# Side-chain replacements in a minibinder against a GAD-like domain-containing protein

Target sequence: MLHPDYAKDFKELFGEPIDKVEVPEDLIKKYRGKLPESILEQWRIIGFAGYLNGLYWITNPDDYAEVIYDWLEDTPLPDDDVYHVLARSAFGELLIWGERNYGRYYIKTMEGILHDNGLQEEGAEFYGDLFFFYSDKDSLDHIDKNGKKLFDRAVKKLGVLKADEMYAFEPALAFGGEESLTYLAKVNLPVHMKLLKQVTPLRLRTFEDLSAALYGTPYSVDDLTSGQNAESQYQESVQAGEVCPRTGYWTTPAQPDTRHYCKKGKVFPEVKEQDWGEVYWYWDGED

Starting minibinder, 64 residues: SYLAYVARKRAVIHLKMFLKVMKKHGKFSDDDDVLLKVLRKQFPGVDDEIFREAIKEFKEKIKK

In silico complex, binder last:
């Protein structure tokens, strides 16, 4: 059963709900045997609702069945599992549960990234207990082109989201859209998810890549002036034609499913016949 | 620097939730080396220093 402090812990992290809908017992019965009992028990407490003023939504998987099928049909994932969207962000991040893979994957739909958190070797109830707690206010937010958080400004400019709404850039990032408040719009989520799917290729990204970006090159706690921060950000991605800062494997959206081995000091190749401007190479590991 | 500190603090919060769930499921160990082995496998690429901070904070809370 749930940890005795579950409701307290959830409220401390995610606050009070908006637009909360109680989960019907018929729906809980429908998902018994597909989702862990932990998730079903959590549903009775947290409902389907917006949290963090609409940054984090606990979703009815029935509302997302077509969306997730469409997004995953061109990947190998449907061949080995059945996936359910149990939560989403204001910016179209889909938090999915695989009946066999549990919380292994999630999707950033605007960026076209399928994240792999790695094999979840414990049981379904173990990962069910964790699923809704992997997210937080900073991980769910979107960072604009100037490195600033978007969500609070989006709420002020565009209003609080409803359960079927999201914030999205127009034009889409795949078409060279600018990541700025100016081009951010409040859109109908189901309609916009179909649009994004048609124009946004998915590429796989591992948890190691995310962890390195988040916790990567250590900085001194002492106040160090500007240049060291620039180098740390540069290690996450490198523009084509620039010098490779780190020997290992790199990937680019311009050549999906391809890893390029590059030695420190060598120049990254340009990629011709791509539609979205500057080509960037992303660190993918030493192996 | 401040961004790295904020990221480290967020990781510690998530790791403490993972440790709490481990204890609930009877998978917690007082042996830090055992916990580190599990944490390294679950969270590849995270610095051991962050794991040790989370373990220390978690153990202090459960002493009560």

The site centers on a helical stretch of the target that presents hydrophobic F126, L130, F133 and Y134 alongside acidic E125 and D129. More acids lie nearby at D9, E121, E122 and D136, and F207, L214 and Y215 form a second hydrophobic patch. The starting binder lays helix 1 across the site, while the loop after helix 2 reaches the second patch.

All structures and outcomes here come from a prediction model, not from measurement, so real binding may differ. Each round makes replacements in the parent, the best design so far, and is compared with it.

## Round 1: A7V, K20F and H25I

All three positions lie in binder helix 1. A7 rests on target L214, K20 touches target H3 and forms a salt bridge with D9, and H25 lies against target E125 and F126 while hydrogen bonding to D129.

The variant is far inferior by the score and is dropped. The model cannot place it with confidence. Phenylalanine and isoleucine cannot reproduce the polar bonds to the two aspartates, which is a plausible cause, although the three effects cannot be separated.

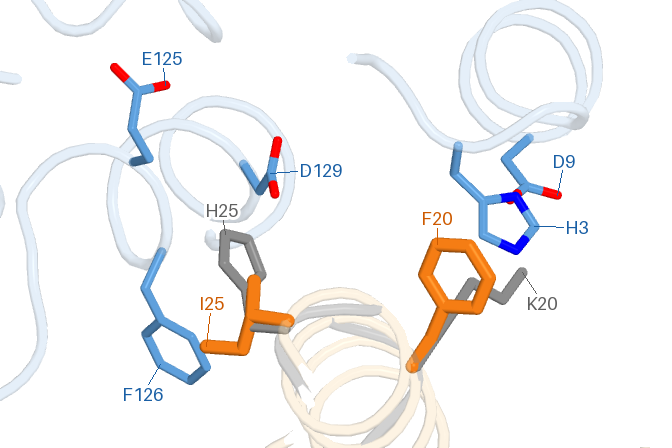
H25I and K20F, overlaid on the parent's pose near target H3, D9, E125, F126 and D129, with old side chains in gray, new ones in orange and target residues in blue. In every panel, a dashed line is a polar contact in that particular model; the text follows the consensus of the predictions, so the two can differ.

## Round 2: I13R and G45Y

Binder I13, in helix 1, only grazes target L13. G45, in the loop after helix 2, makes marginal contact with target S211.

Predicted affinity rises, and the variant becomes the parent. R13 forms a salt bridge with target D136 and hydrogen bonds to the backbone of F133, Y134 and S135, while Y45 packs against target F207. The binder shifts, bringing its Y2 and Y5 onto target P253 and losing a few contacts, including that of A11 with target Y215. A long cation suits an acid flanked by backbone carbonyls, and an aromatic ring suits a hydrophobic patch, so either replacement could contribute.

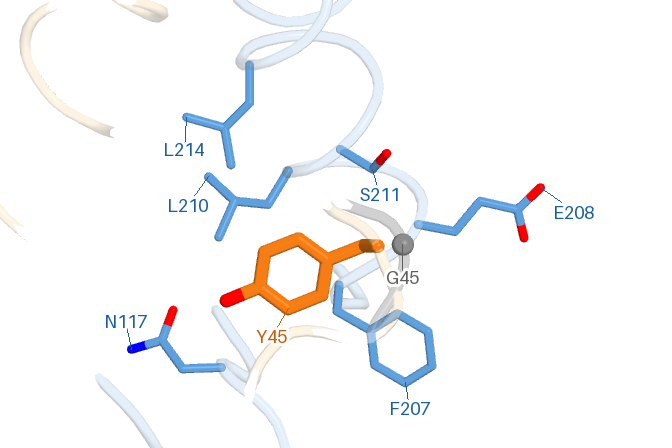
G45Y near target F207, L210, S211 and L214, with the old binder overlaid on the new pose.

## Round 3: V21Y

Binder V21 sits in helix 1 against target F126, D129 and L130.

This replacement is predicted to be severely damaging, and valine stays. No reliable binding mode emerges. The position lies close against the target helix, and a tyrosine ring is probably too large for the space.

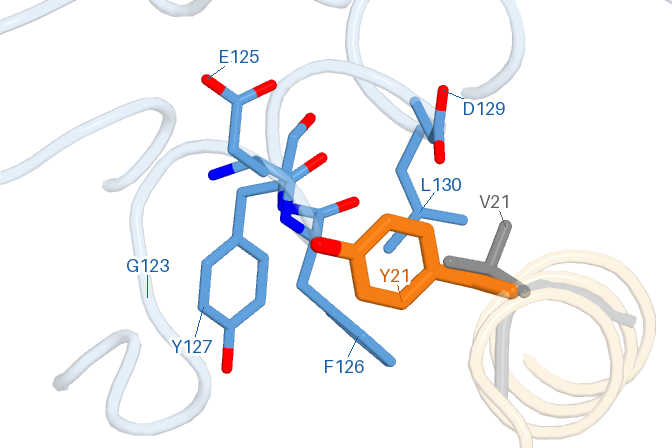
V21Y overlaid on the parent's pose, beside target F126, D129 and L130.

## Round 4: A11G

In the parent, A11 of binder helix 1 has no persistent contact with the target.

The glycine variant comes out ahead in the prediction and is carried forward. G11 makes no stable contact either. The pose moves again, binder K27 regains contact with target F126, and binder Y2 and Y5 leave target P253 and W276. Glycine usually destabilizes a helix, and the local contacts do not explain the gain.

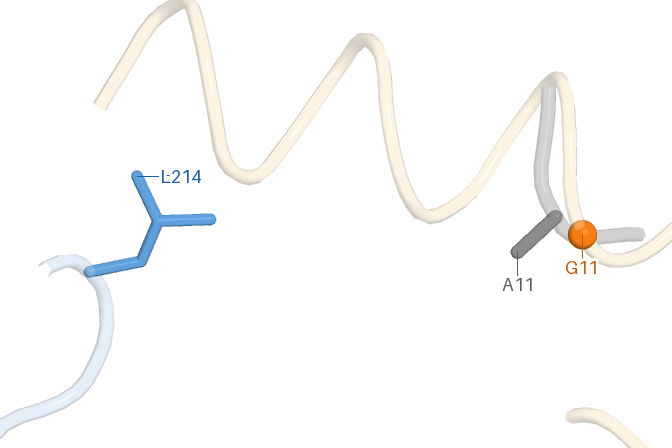
A11G beside target L214.

## Round 5: R13I, F18L and Y45G

Two of these replacements restore starting residues. In binder helix 1, R13 pairs with target D136 and F18 packs against target F126 and L130. Loop residue Y45 now touches target E208.

The variant underperforms by a wide margin in silico and is discarded. Its placement on the target is uncertain. Removing a salt bridge and two aromatic rings at once likely strips away too much of the interface, but the loss cannot be assigned to one position.

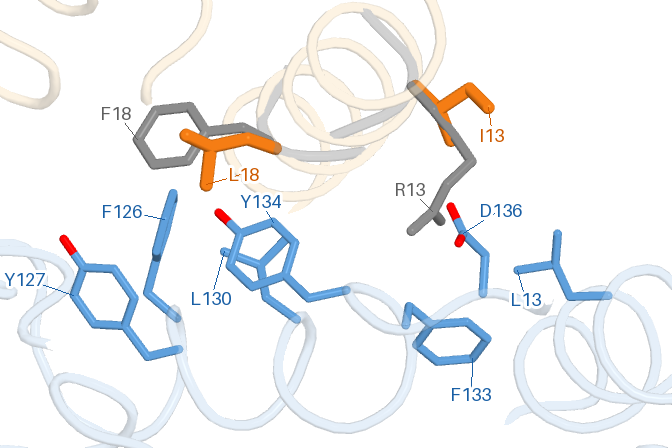
R13I and F18L overlaid on the parent's pose, near target F126, L130, F133, Y134 and D136.

## Round 6: F18S and K41E

Binder F18 covers target F126 and L130, and K41, in helix 2, forms a salt bridge with target E121.

Predicted affinity falls sharply, so the parent stands. The model finds no dependable pose. Serine would leave hydrophobic surface uncovered, and glutamate would set one negative charge against another. Either could account for the result.

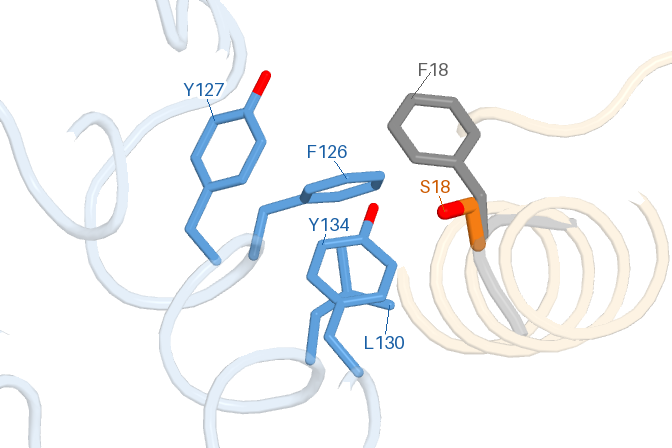
F18S overlaid on the parent's pose, facing target F126, Y127, L130 and Y134.

## Round 7: H25N and K41E

Binder H25 contacts target E125 and F126 and hydrogen bonds to D129. The charge reversal at binder K41, the partner of target E121, accompanies its replacement.

This pair finishes far behind in the prediction and is not kept. Again the complex is poorly defined. Asparagine can hydrogen bond but is shorter than histidine and has no ring to lay against target F126. Because K41E is shared with round 6, it could also explain both results.

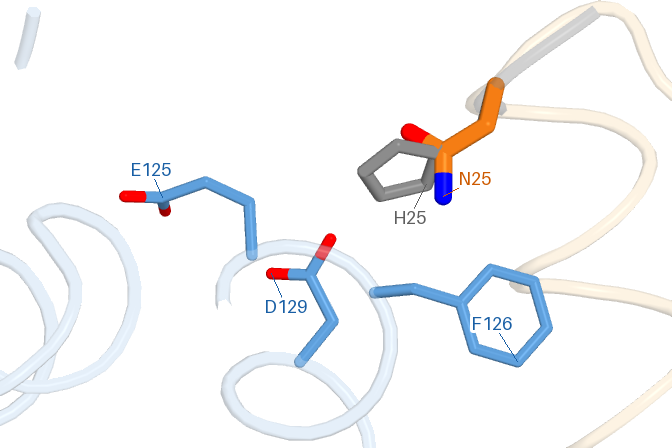
H25N overlaid on the parent's pose, next to target E125, F126 and D129.

## Round 8: L3S, F18L and K41L

Binder L3, early in helix 1, has no lasting target contact. F18 lies on target F126 and L130, and K41 pairs with target E121.

By the score, the variant is greatly inferior, and the parent is retained. No trustworthy pose is obtained. Leucine keeps position 18 hydrophobic but smaller, and at position 41 it removes the salt bridge without adding repulsion. Lost packing or lost charge pairing seems a likelier cause than L3S, though none is tested alone.

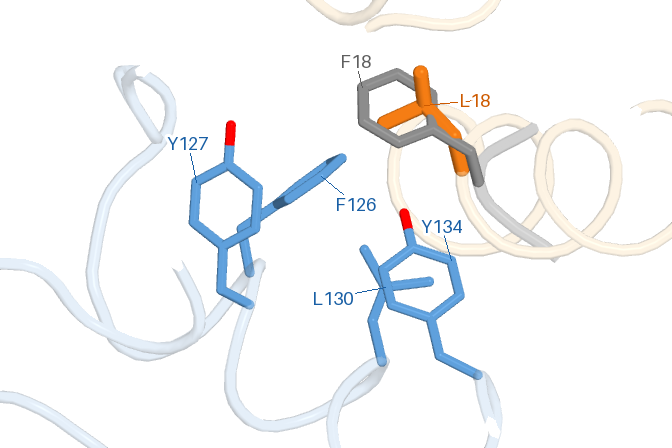
F18L overlaid on the parent's pose, facing target F126, Y127, L130 and Y134.

## Round 9: K27A

Binder K27, in the loop after helix 1, lies against target F126 and forms a salt bridge with E122.

Truncating it is predicted to be highly damaging, and lysine is kept. This single replacement is enough to leave the model unsure of the pose. Alanine offers neither the long aliphatic chain nor the charge, suggesting that this parent depends on K27 to secure the edge of the site.

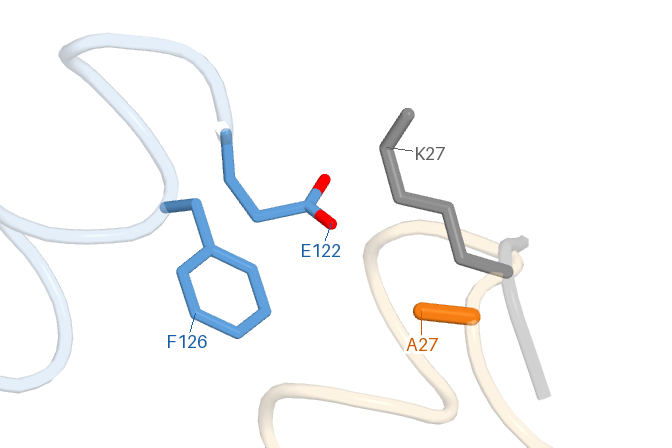
K27A beside target E122 and F126.

## Round 10: V21T

Binder V21 contacts target F126, D129 and L130. Threonine has nearly the same shape, with a hydroxyl in place of one methyl.

The variant outperforms the parent in silico and succeeds it. T21 keeps the packing on target F126 and L130 and hydrogen bonds to target Y6, which loses its hydrogen bond to binder K24. Binder R10, R13 and M17 gain contacts with target D136, L13 and Y6, respectively. Together with V21Y, this suggests a tight space that takes a small side chain and rewards a well-placed hydroxyl.

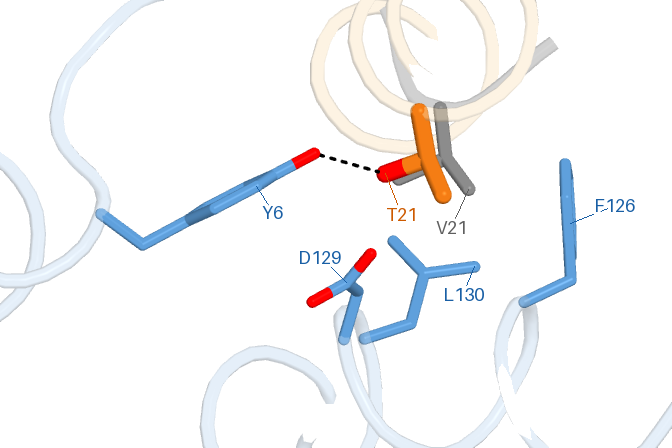
V21T among target Y6, F126, D129 and L130.

## Round 11: R8Q, K24Q and P44I

In binder helix 1, R8 only brushes target L214 and Y215, whereas K24 lies on target Y6 and forms a salt bridge with D129. Loop residue P44 contacts target F207.

Predicted affinity falls steeply, and the replacements are dropped. I44 still touches target F207, Q8 has no stable partner, and Q24 contacts target H3 instead of D129. The binder shifts, gaining contacts with target D138 and I143 but losing those of R10 with target D136 and of M17 and K20 with target Y6. The missing salt bridge is a reasonable suspect, as is a loop no longer constrained by proline.

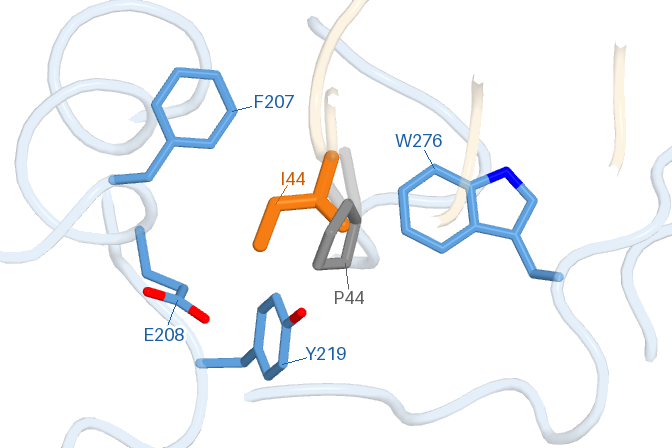
P44I near target F207, E208, Y219 and W276, with the old binder overlaid on the new pose.

## Round 12: M17L

Binder M17, in helix 1, packs against target Y6 and F133.

Leucine comes out behind in the prediction, so methionine remains. L17 touches target L130, F133 and Y134 but not Y6, and binder R10 loses contact with target D136. The longer, unbranched methionine may be better able to span the two aromatic rings.

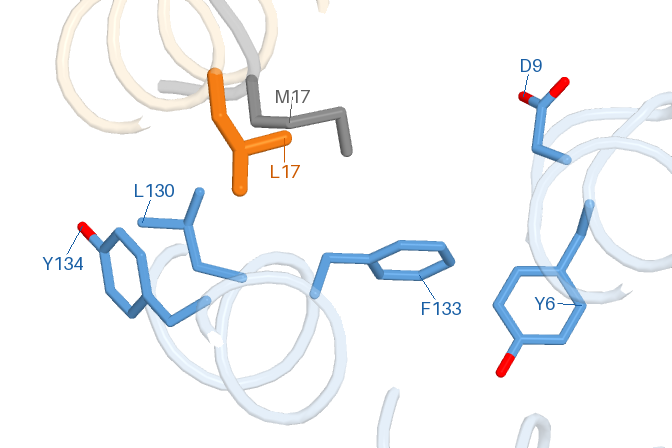
M17L among target Y6, L130, F133 and Y134.

## Round 13: V46M

Binder V46, in the loop after helix 2, rests on target Y215.

The replacement is predicted to be tolerated, with essentially no change, and the parent stays. M46 makes no consistent target contact, which suggests that packing from this position contributes little.

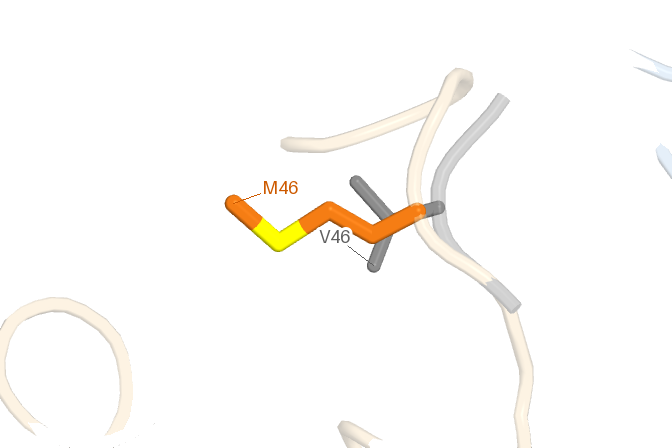
V46M, with the old binder overlaid on the new pose and no target residue near enough to show.

## Round 14: G11L, Q42R and V46A

Binder G11 in helix 1 scarcely reaches target L214 and Y215. Q42 in helix 2 packs against and hydrogen bonds to target Y127, and loop residue V46 touches target Y215.

The combination is superior by the score and becomes the parent. L11 packs on target L214, A46 makes only faint contact, and R42 forms a salt bridge with target E122 as binder K27 loses its own. Binder F18 gains target Y127, and Y45 gains target L210 and S211. Fuller coverage of the hydrophobic surfaces and the new charge pair may both help, but no replacement can be credited alone.

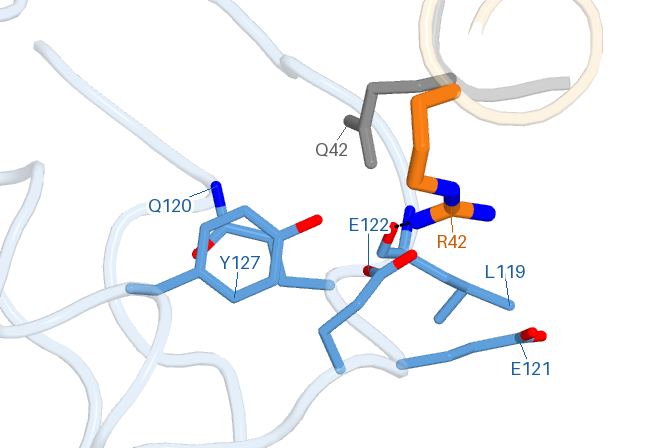
Q42R near target E121, E122 and Y127.

## Round 15: F18Y

Binder F18 now packs against target F126, Y127 and L130.

Predicted affinity is about unchanged, and phenylalanine is retained. Y18 keeps target F126 and L130 but loses Y127, while binder K20 and K27 gain salt bridges with target D5 and E122, respectively. The ring appears to do the work, with no net benefit from the hydroxyl.

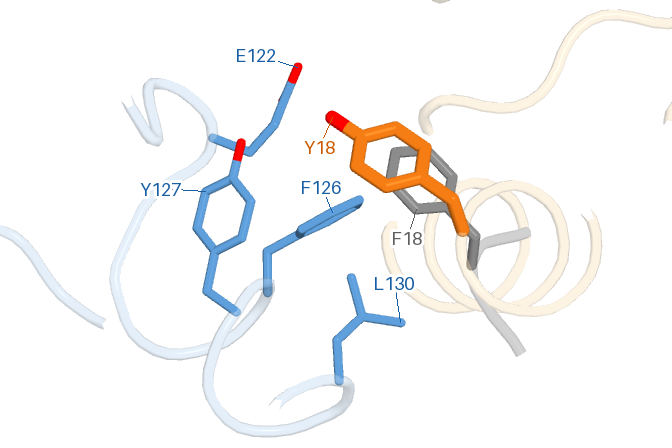
F18Y beside target E122, F126, Y127 and L130.

## The resulting design

The best design is that of round 14: SYLAYVARKRLVRHLKMFLKTMKKHGKFSDDDDVLLKVLRKRFPYADDEIFREAIKEFKEKIKK

It differs from the start by A11L, I13R, V21T, Q42R, G45Y and V46A. It is far superior by the score, and its interface is modelled with confidence.

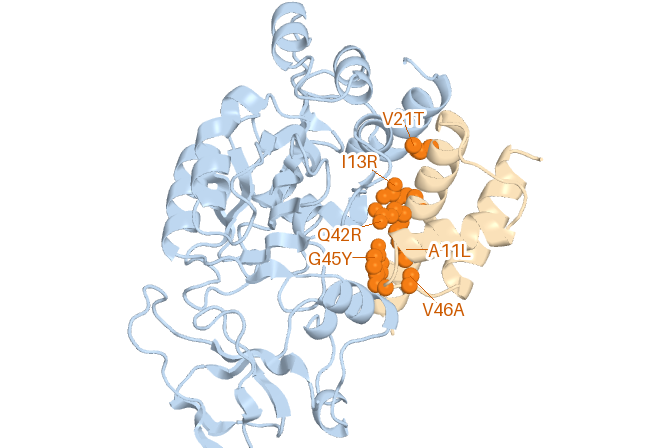
The final complex, with the target in pale blue, the binder in pale orange and side chains that differ from the start as orange spheres.

## What the predictions favor

The predictions favor a binder helix with closely fitted side chains over target Y6, F126, L130 and F133. That means methionine rather than leucine at binder position 17, an aromatic ring at 18, and a small residue at 21, preferably threonine bonding to target Y6. On the second patch, binder L11 and Y45 cover target L214 and F207, while position 46 appears permissive.

Around this core, the favored design answers the target's acids with cations and hydrogen-bond donors. Binder R13 meets target D136, K20 meets D9, K24 and H25 meet D129, and K41 meets E121. Target E122 pairs with binder K27 or R42.

The clearest things to avoid are a bulky ring at binder position 21 and removal of K27 while it is the partner of target E122. Shrinking F18, or replacing the other partners of the target's acids, also accompanies large predicted losses, although that evidence comes only from combined replacements.